Mutational analysis of a minibinder against a phage gp6-like head-tail connector protein

The target is a phage gp6-like head-tail connector protein from Rhodospirillales.

Target sequence: MAGLERILAPTVEPLSLAEARLHLRLDDTAEDGLVAALIVAARQLAERHLGRALITQGFRLWLDAWPAGRRALDLPRPPLAAVEAVTTYDEDGLATVLEPGRYLADLVATPGRLVLRAGSAPPVGSRAANAIAVDYTAGYGPAGTDVPEPVRRGMALLLGHLFESREAGAGGGARPLPLGVEALWSPYRVVRL

Starting minibinder sequence: DPIVRRLAEAVMERVDALRRLDAAGDDSRARRLEIARLERDIPFLTRILGRLEREARERAERQ

All structures and binding effects described here are computed predictions, and none has been measured.

The first mutant, R37Q/I48L, alters the second helix of the starting design, which serves as the template until a variant outranks it. Binder Arg37 only grazes target Glu5, whereas Ile48 rests against target Leu8, Glu84 and Thr137. According to the model, the pair probably lowers affinity sharply. No reliable bound arrangement emerges. The site may prefer the β-branched shape of isoleucine, but the two mutations cannot be judged separately.

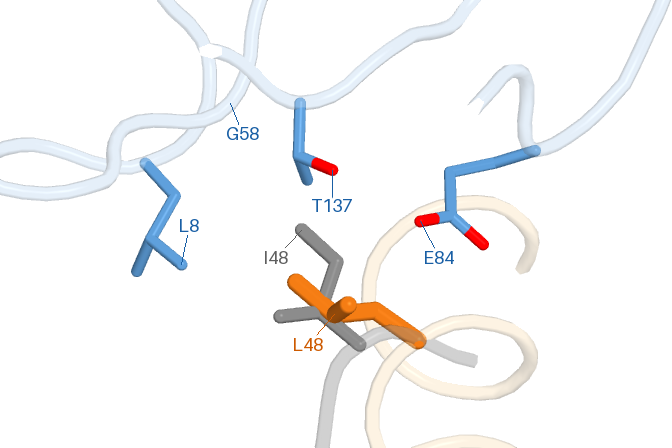
Binder mutation I48L beside target Leu8, Glu84 and Thr137, with the old side chain gray, the new one orange and target residues blue. In every panel, a dashed line is a polar contact in that particular model; the text goes by what most predictions agree on, which may be fewer bonds.

In A36V/R40L, binder Ala36 has no lasting contact to lose, while Arg40 lies against target Arg60, Trp62 and Tyr89 and forms a backbone hydrogen bond to Arg60. The mutant is best read as a major downgrade to predicted binding. It cannot be placed on the target with confidence. Despite the like charge nearby, arginine's long chain and flat guanidinium group may suit these aromatic neighbours better than leucine does, though A36V could also contribute.

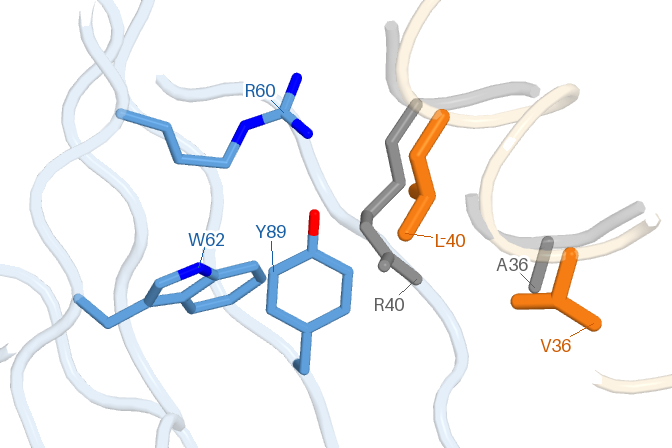
Binder mutations R40L and A36V, with target Arg60, Trp62 and Tyr89.

R6V replaces an arginine in the binder's first helix that leans on Thr11, in a target loop. Predicted affinity is far lower than the template's, and the binding mode becomes uncertain. Valine is probably too short to reach the loop, and it is also less favorable in a helix.

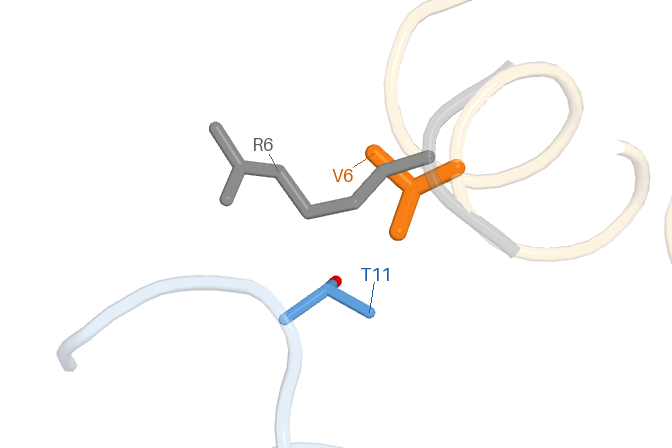
Binder mutation R6V beside target Thr11.

R14Y/F44L changes both helices. Binder Arg14 merely brushes target Ile7, but Phe44 sits across the target's strands, against Ile7, Gly58, Phe59, Glu84, Asp135 and Tyr136. This variant is expected to bind much less tightly than the template. With no dependable complex to inspect, the broad footprint of Phe44 makes its loss the likelier cause, although the pair does not isolate it.

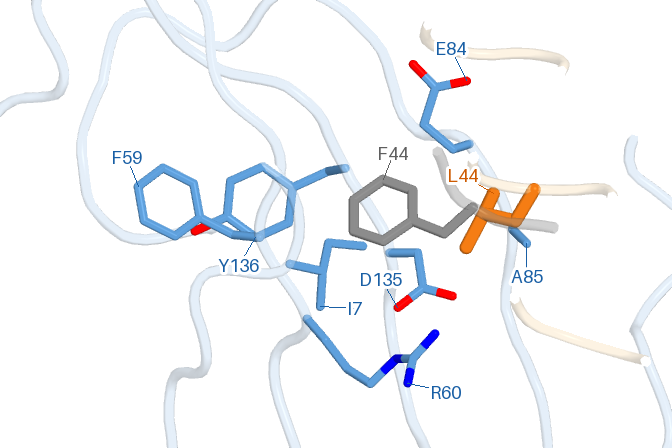
Binder mutation F44L among target Ile7, Phe59, Glu84, Asp135 and Tyr136.

R51F exchanges a second-helix arginine that forms a salt bridge with target Glu84 and a hydrogen bond with target Thr137. The model indicates a steep fall in affinity and gives no trustworthy placement. Phenylalanine has neither a charge nor a side-chain hydrogen-bond donor, which suggests that nonpolar bulk cannot replace these polar links.

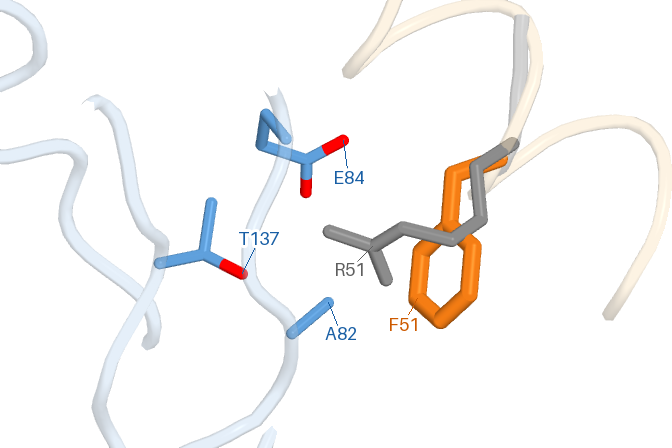
Binder mutation R51F, laid onto the template's pose, near target Ala82, Glu84 and Thr137.

F44E/L52F puts an acid in place of binder Phe44, which covers the target's strands, and enlarges Leu52, which lightly touches target Pro142. The pair amounts to a severe downgrade in computed binding. Its contacts cannot be assigned reliably. Glutamate would give up the aromatic surface and bring negative charge near target Glu84 and Asp135, a plausible penalty whatever L52F adds.

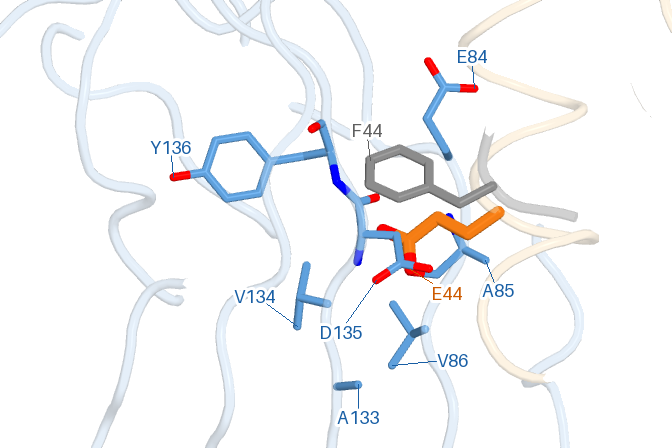
Binder mutation F44E, superimposed on the template's pose, near target Glu84, Asp135 and Tyr136.

F44W keeps an aromatic ring at the binder position that meets target Ile7, Gly58, Phe59 and their neighbours. Relative to the template, modelled affinity is much lower, and no well-defined complex forms. Aromatic character alone appears insufficient, perhaps because the larger indole does not fit the space over target Gly58.

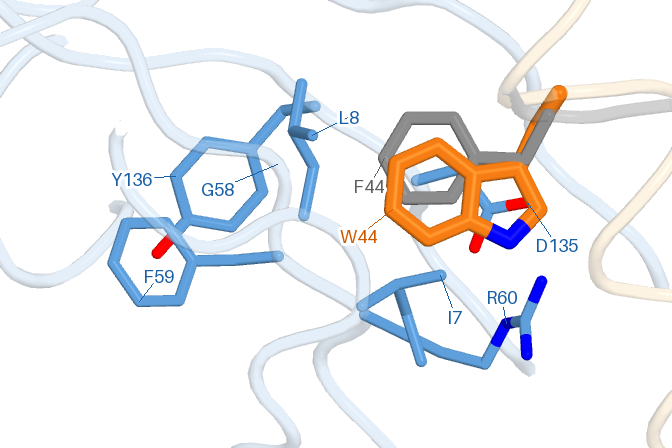
Binder mutation F44W, laid onto the template's pose, among target Ile7, Gly58, Phe59 and Tyr136.

R40L/I48M alters binder Arg40, next to target Arg60, Trp62 and Tyr89, together with binder Ile48, next to target Leu8, Glu84 and Thr137. In the prediction, this variant may well bind less tightly than the template. Its position is again uncertain, although the setback is smaller than with A36V/R40L. The shared loss of Arg40 is a reasonable suspect, but no contacts explain the difference in severity.

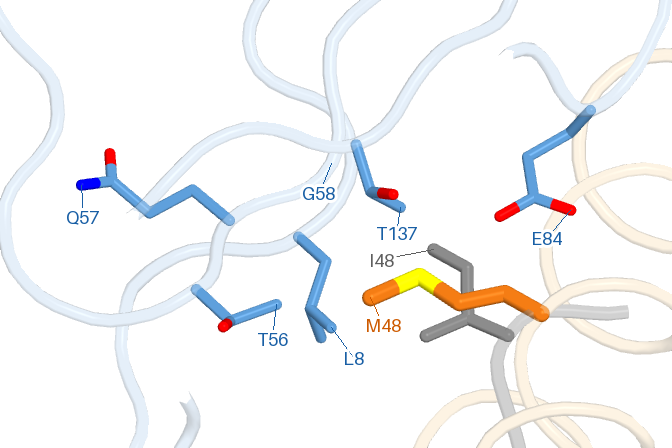
Binder mutation I48M near target Leu8, Gly58, Glu84 and Thr137.

L7V shortens a leucine in the binder's first helix that presses against target Leu8. According to the model, it probably raises affinity substantially, and the mutant becomes the template. Binder Val7 only skims target Leu8 and Thr11, and binder Ile3 loses its contact with target Val12. These sparser contacts do not explain the gain, though a smaller side chain might let the helices settle more comfortably against the target.

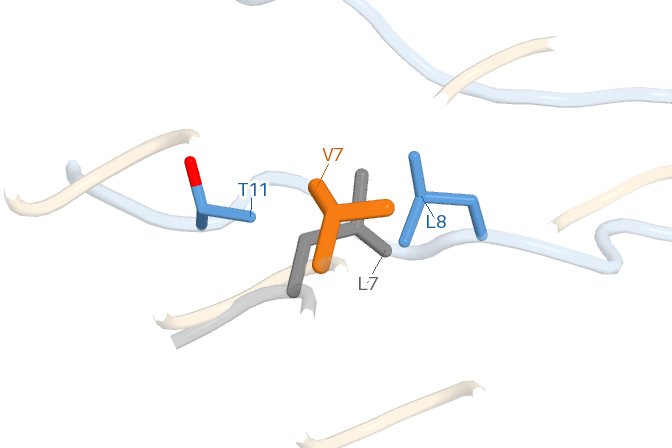
Binder mutation L7V beside target Leu8 and Thr11.

On the L7V template, D41R/R47F changes two charged residues of the second helix. Binder Asp41 touches target Ile7 and forms a salt bridge with target Arg60, while binder Arg47 lies against target Glu84. The combination counts as a large downgrade to predicted binding, with no credible placement. Arginine at position 41 would turn attraction into repulsion, and phenylalanine at 47 removes a positive charge beside an acid, so either could be responsible.

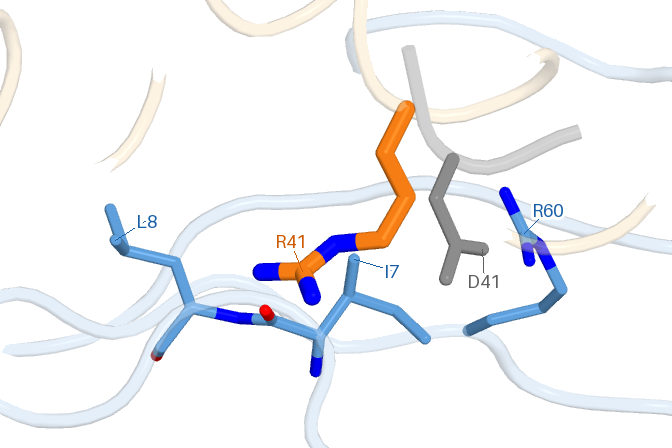
Binder mutation D41R, overlaid on the template's pose, near target Ile7, Leu8 and Arg60.

F44L alone substitutes leucine for the binder ring that still contacts target Ile7, Gly58, Phe59, Glu84, Asp135 and Tyr136. Computed affinity is far below that of the template, and the bound geometry is unresolved. Here the effect belongs to position 44 itself. Leucine is hydrophobic but smaller and not flat, and together with the tryptophan result this suggests a site closely matched to a phenyl ring.

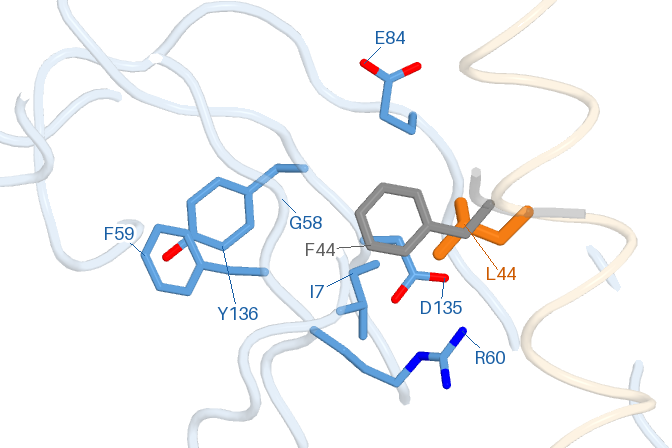
Binder mutation F44L among target Ile7, Gly58, Phe59, Asp135 and Tyr136.

R6I/L45F replaces binder Arg6, which now both touches target Thr11 and hydrogen bonds to its backbone, and binder Leu45, which nestles against target Ile7 and Leu8. This variant is expected to hold the target much more weakly than the template does. No convincing complex is obtained. Isoleucine cannot supply the side-chain hydrogen bond, and the result echoes R6V, but phenylalanine may also crowd the target strand.

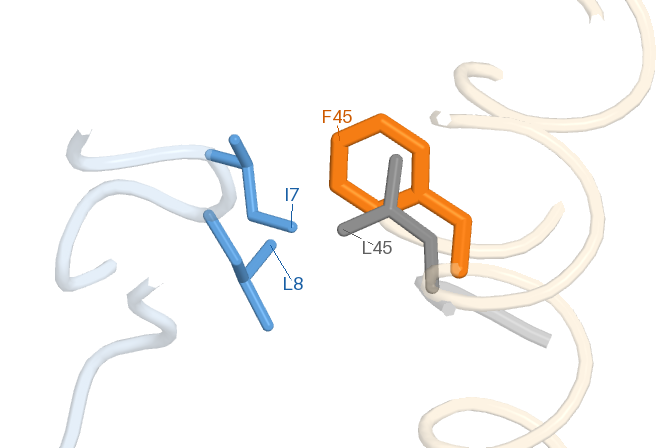
Binder mutation L45F beside target Ile7 and Leu8.

I3V/R14M modifies the binder's first helix, where Ile3 rests on target Pro142 and Arg14 grazes target Ile7. The model points to a large drop in affinity. The binder shifts, leaving Val3 in faint contact with target Ala81, Glu84 and Thr137, and Met14 without a steady partner. Binder Arg5 now meets target Pro142, and binder Glu13 takes over from Arg6 at target Thr11. Binder Arg40 trades its backbone hydrogen bond with target Arg60 for a bond to the backbone of target Ile7. The new arrangement appears to fit less well, but which mutation drives it is unclear.

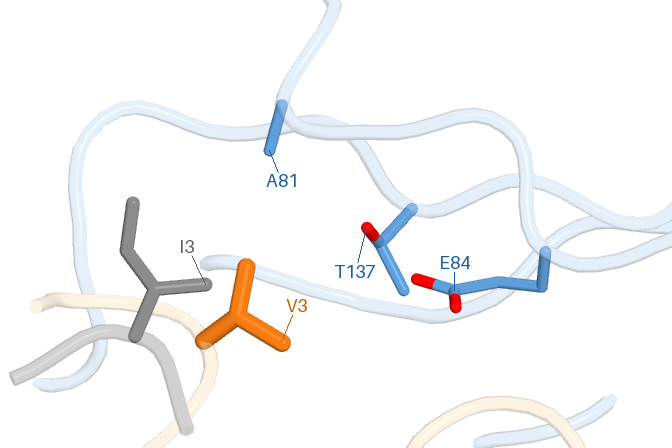
Binder mutation I3V, with the old binder laid onto the new pose, near target Ala81, Glu84 and Thr137.

R40F introduces a ring where binder Arg40 lies against target Trp62 and Tyr89 and makes its backbone hydrogen bond to target Arg60. Against the template, predicted affinity is much lower, and the binder finds no assured position. This single mutation shows that the side chain matters in the model. Arginine's reach, or a cation's attraction to aromatic rings, may outweigh any repulsion from target Arg60.

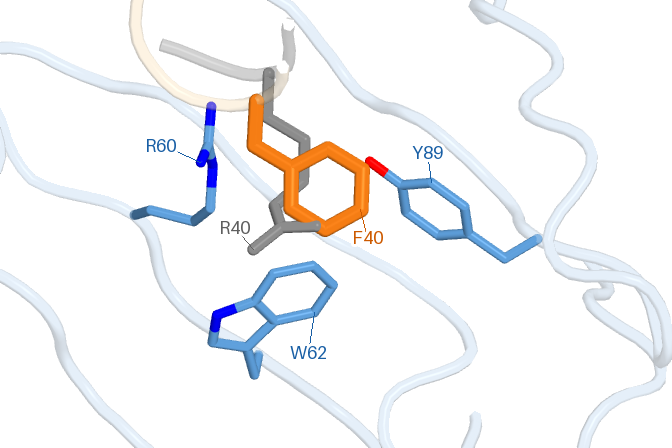
Binder mutation R40F beside target Arg60, Trp62 and Tyr89.

R51I places a compact aliphatic residue where binder Arg51 pairs with target Glu84 and hydrogen bonds to target Thr137. Taken alone, it is predicted to loosen binding greatly. Its contacts remain undetermined. Since both aromatic and aliphatic replacements fare poorly, the likely requirement is a long, positively charged side chain that reaches the target's acid.

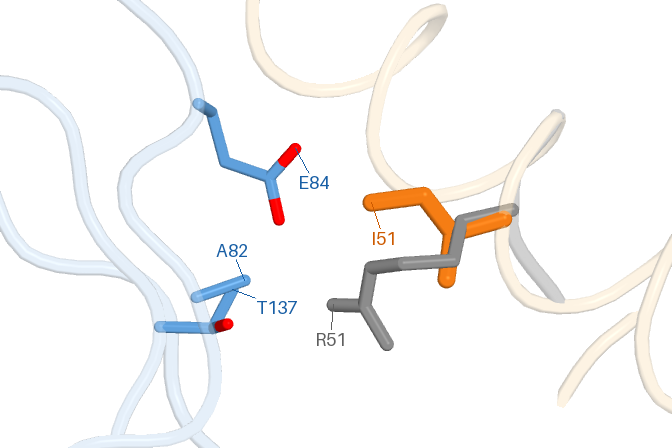
Binder mutation R51I, superimposed on the template's pose, near target Ala82, Glu84 and Thr137.

I3A/D22K trims binder Ile3, which contacts target Pro142, and reverses the charge of Asp22, a first-helix residue with no stable target contact. The pair represents an upgrade to predicted binding, and both mutations join L7V in the template. Binder Ala3 just brushes target Thr11 and Pro142, Lys22 has no steady partner, and binder Val7 now sits firmly against target Leu8. Alanine may allow a closer approach, or lysine may favor the helix more than aspartate does. Neither is isolated, and I3V/R14M cautions against assuming that smaller is always better at position 3.

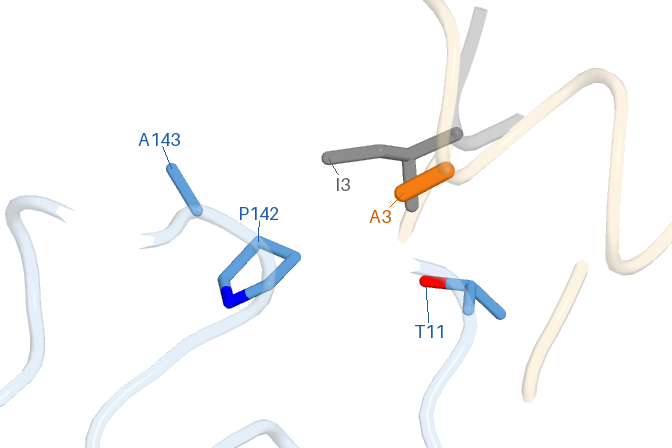
Binder mutation I3A near target Thr11, Pro142 and Ala143.

R40G/F44A cuts back binder Arg40, beside target Trp62 and Tyr89, and binder Phe44, over the strands around target Gly58. By the model's estimate, affinity probably falls steeply. Binder Gly40 keeps only the backbone hydrogen bond to target Arg60, and Ala44 scarcely reaches target Ile7, Arg60 and Asp135. Binder Asp41 and Leu45 both lose contact with target Ile7, and Asp41 comes near the like-charged target Glu5. Binder Arg14 gains a hydrogen bond to the backbone of target Ile7, and binder Arg47 meets target Ala85, but these apparently cannot make up for the lost packing.

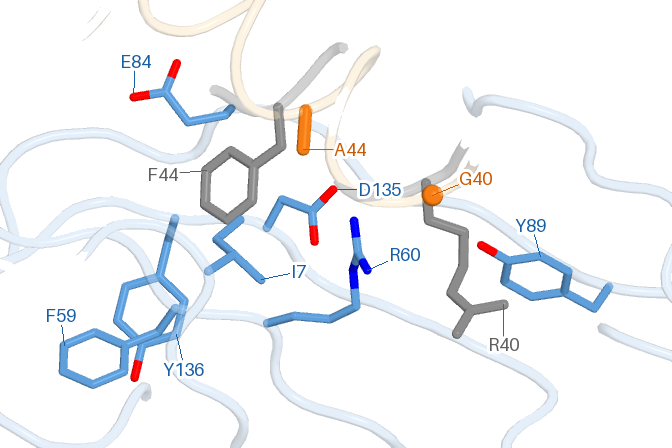
Binder mutations F44A and R40G among target Ile7, Arg60, Tyr89 and Asp135.

P2V/E55M changes binder Pro2, at the start of the first helix, and Glu55, late in the second, neither of which touches the target consistently. It can be regarded as an upgrade to modelled binding, and both mutations are kept. Binder Val2 now rests on target Val12 and Met55 on target Pro142, while binder Arg51 gains contact with target Ala82. Both new side chains plausibly extend the nonpolar interface onto the target's loops, though their separate contributions are unknown.

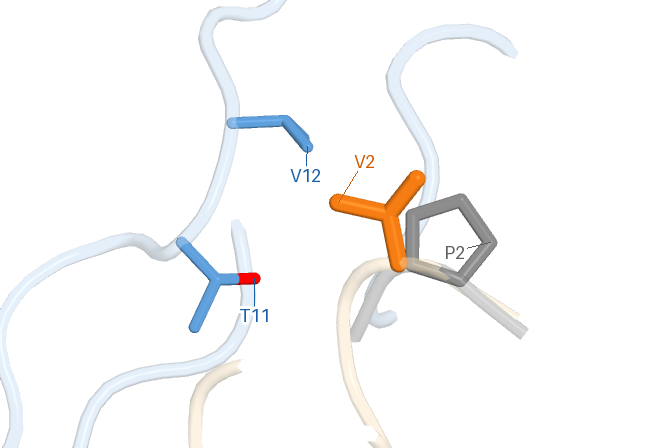
Binder mutation P2V beside target Thr11 and Val12.

The best design overall carries P2V/I3A/L7V/D22K/E55M. It is predicted to bind far better than the starting design, and its interface is modelled with confidence.

Final minibinder sequence: DVAVRRVAEAVMERVDALRRLKAAGDDSRARRLEIARLERDIPFLTRILGRLERMARERAERQ

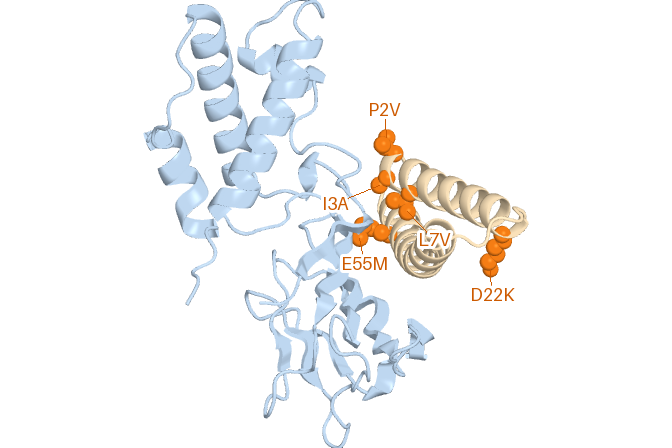
The whole final complex, with the target pale blue, the binder pale orange and side chains that differ from the start shown as orange spheres.

The predictions favor a binder whose second helix lies across the target's strands, centered on Phe44. Binder Leu45 and Ile48 provide aliphatic packing around target Ile7 and Leu8, and binder Asp41 pairs with target Arg60, although these positions are varied only in double mutants. Single mutations support arginine at binder position 40, against target Trp62 and Tyr89, at 51, opposite target Glu84, and at 6, reaching target Thr11.

Around this core, the predictions favor valine over leucine at binder position 7 and, on the evidence of pairs, Ala3 with Lys22 and nonpolar residues at 2 and 55 facing target Val12 and Pro142. In the final model, binder Leu52 also meets target Pro142, and binder Arg59 forms a salt bridge with target Asp146. The changes to avoid are enlarging, shrinking or charging the side chain at position 44, exchanging Arg6, Arg40 or Arg51 for a hydrophobic residue, and probably placing a positive charge at position 41.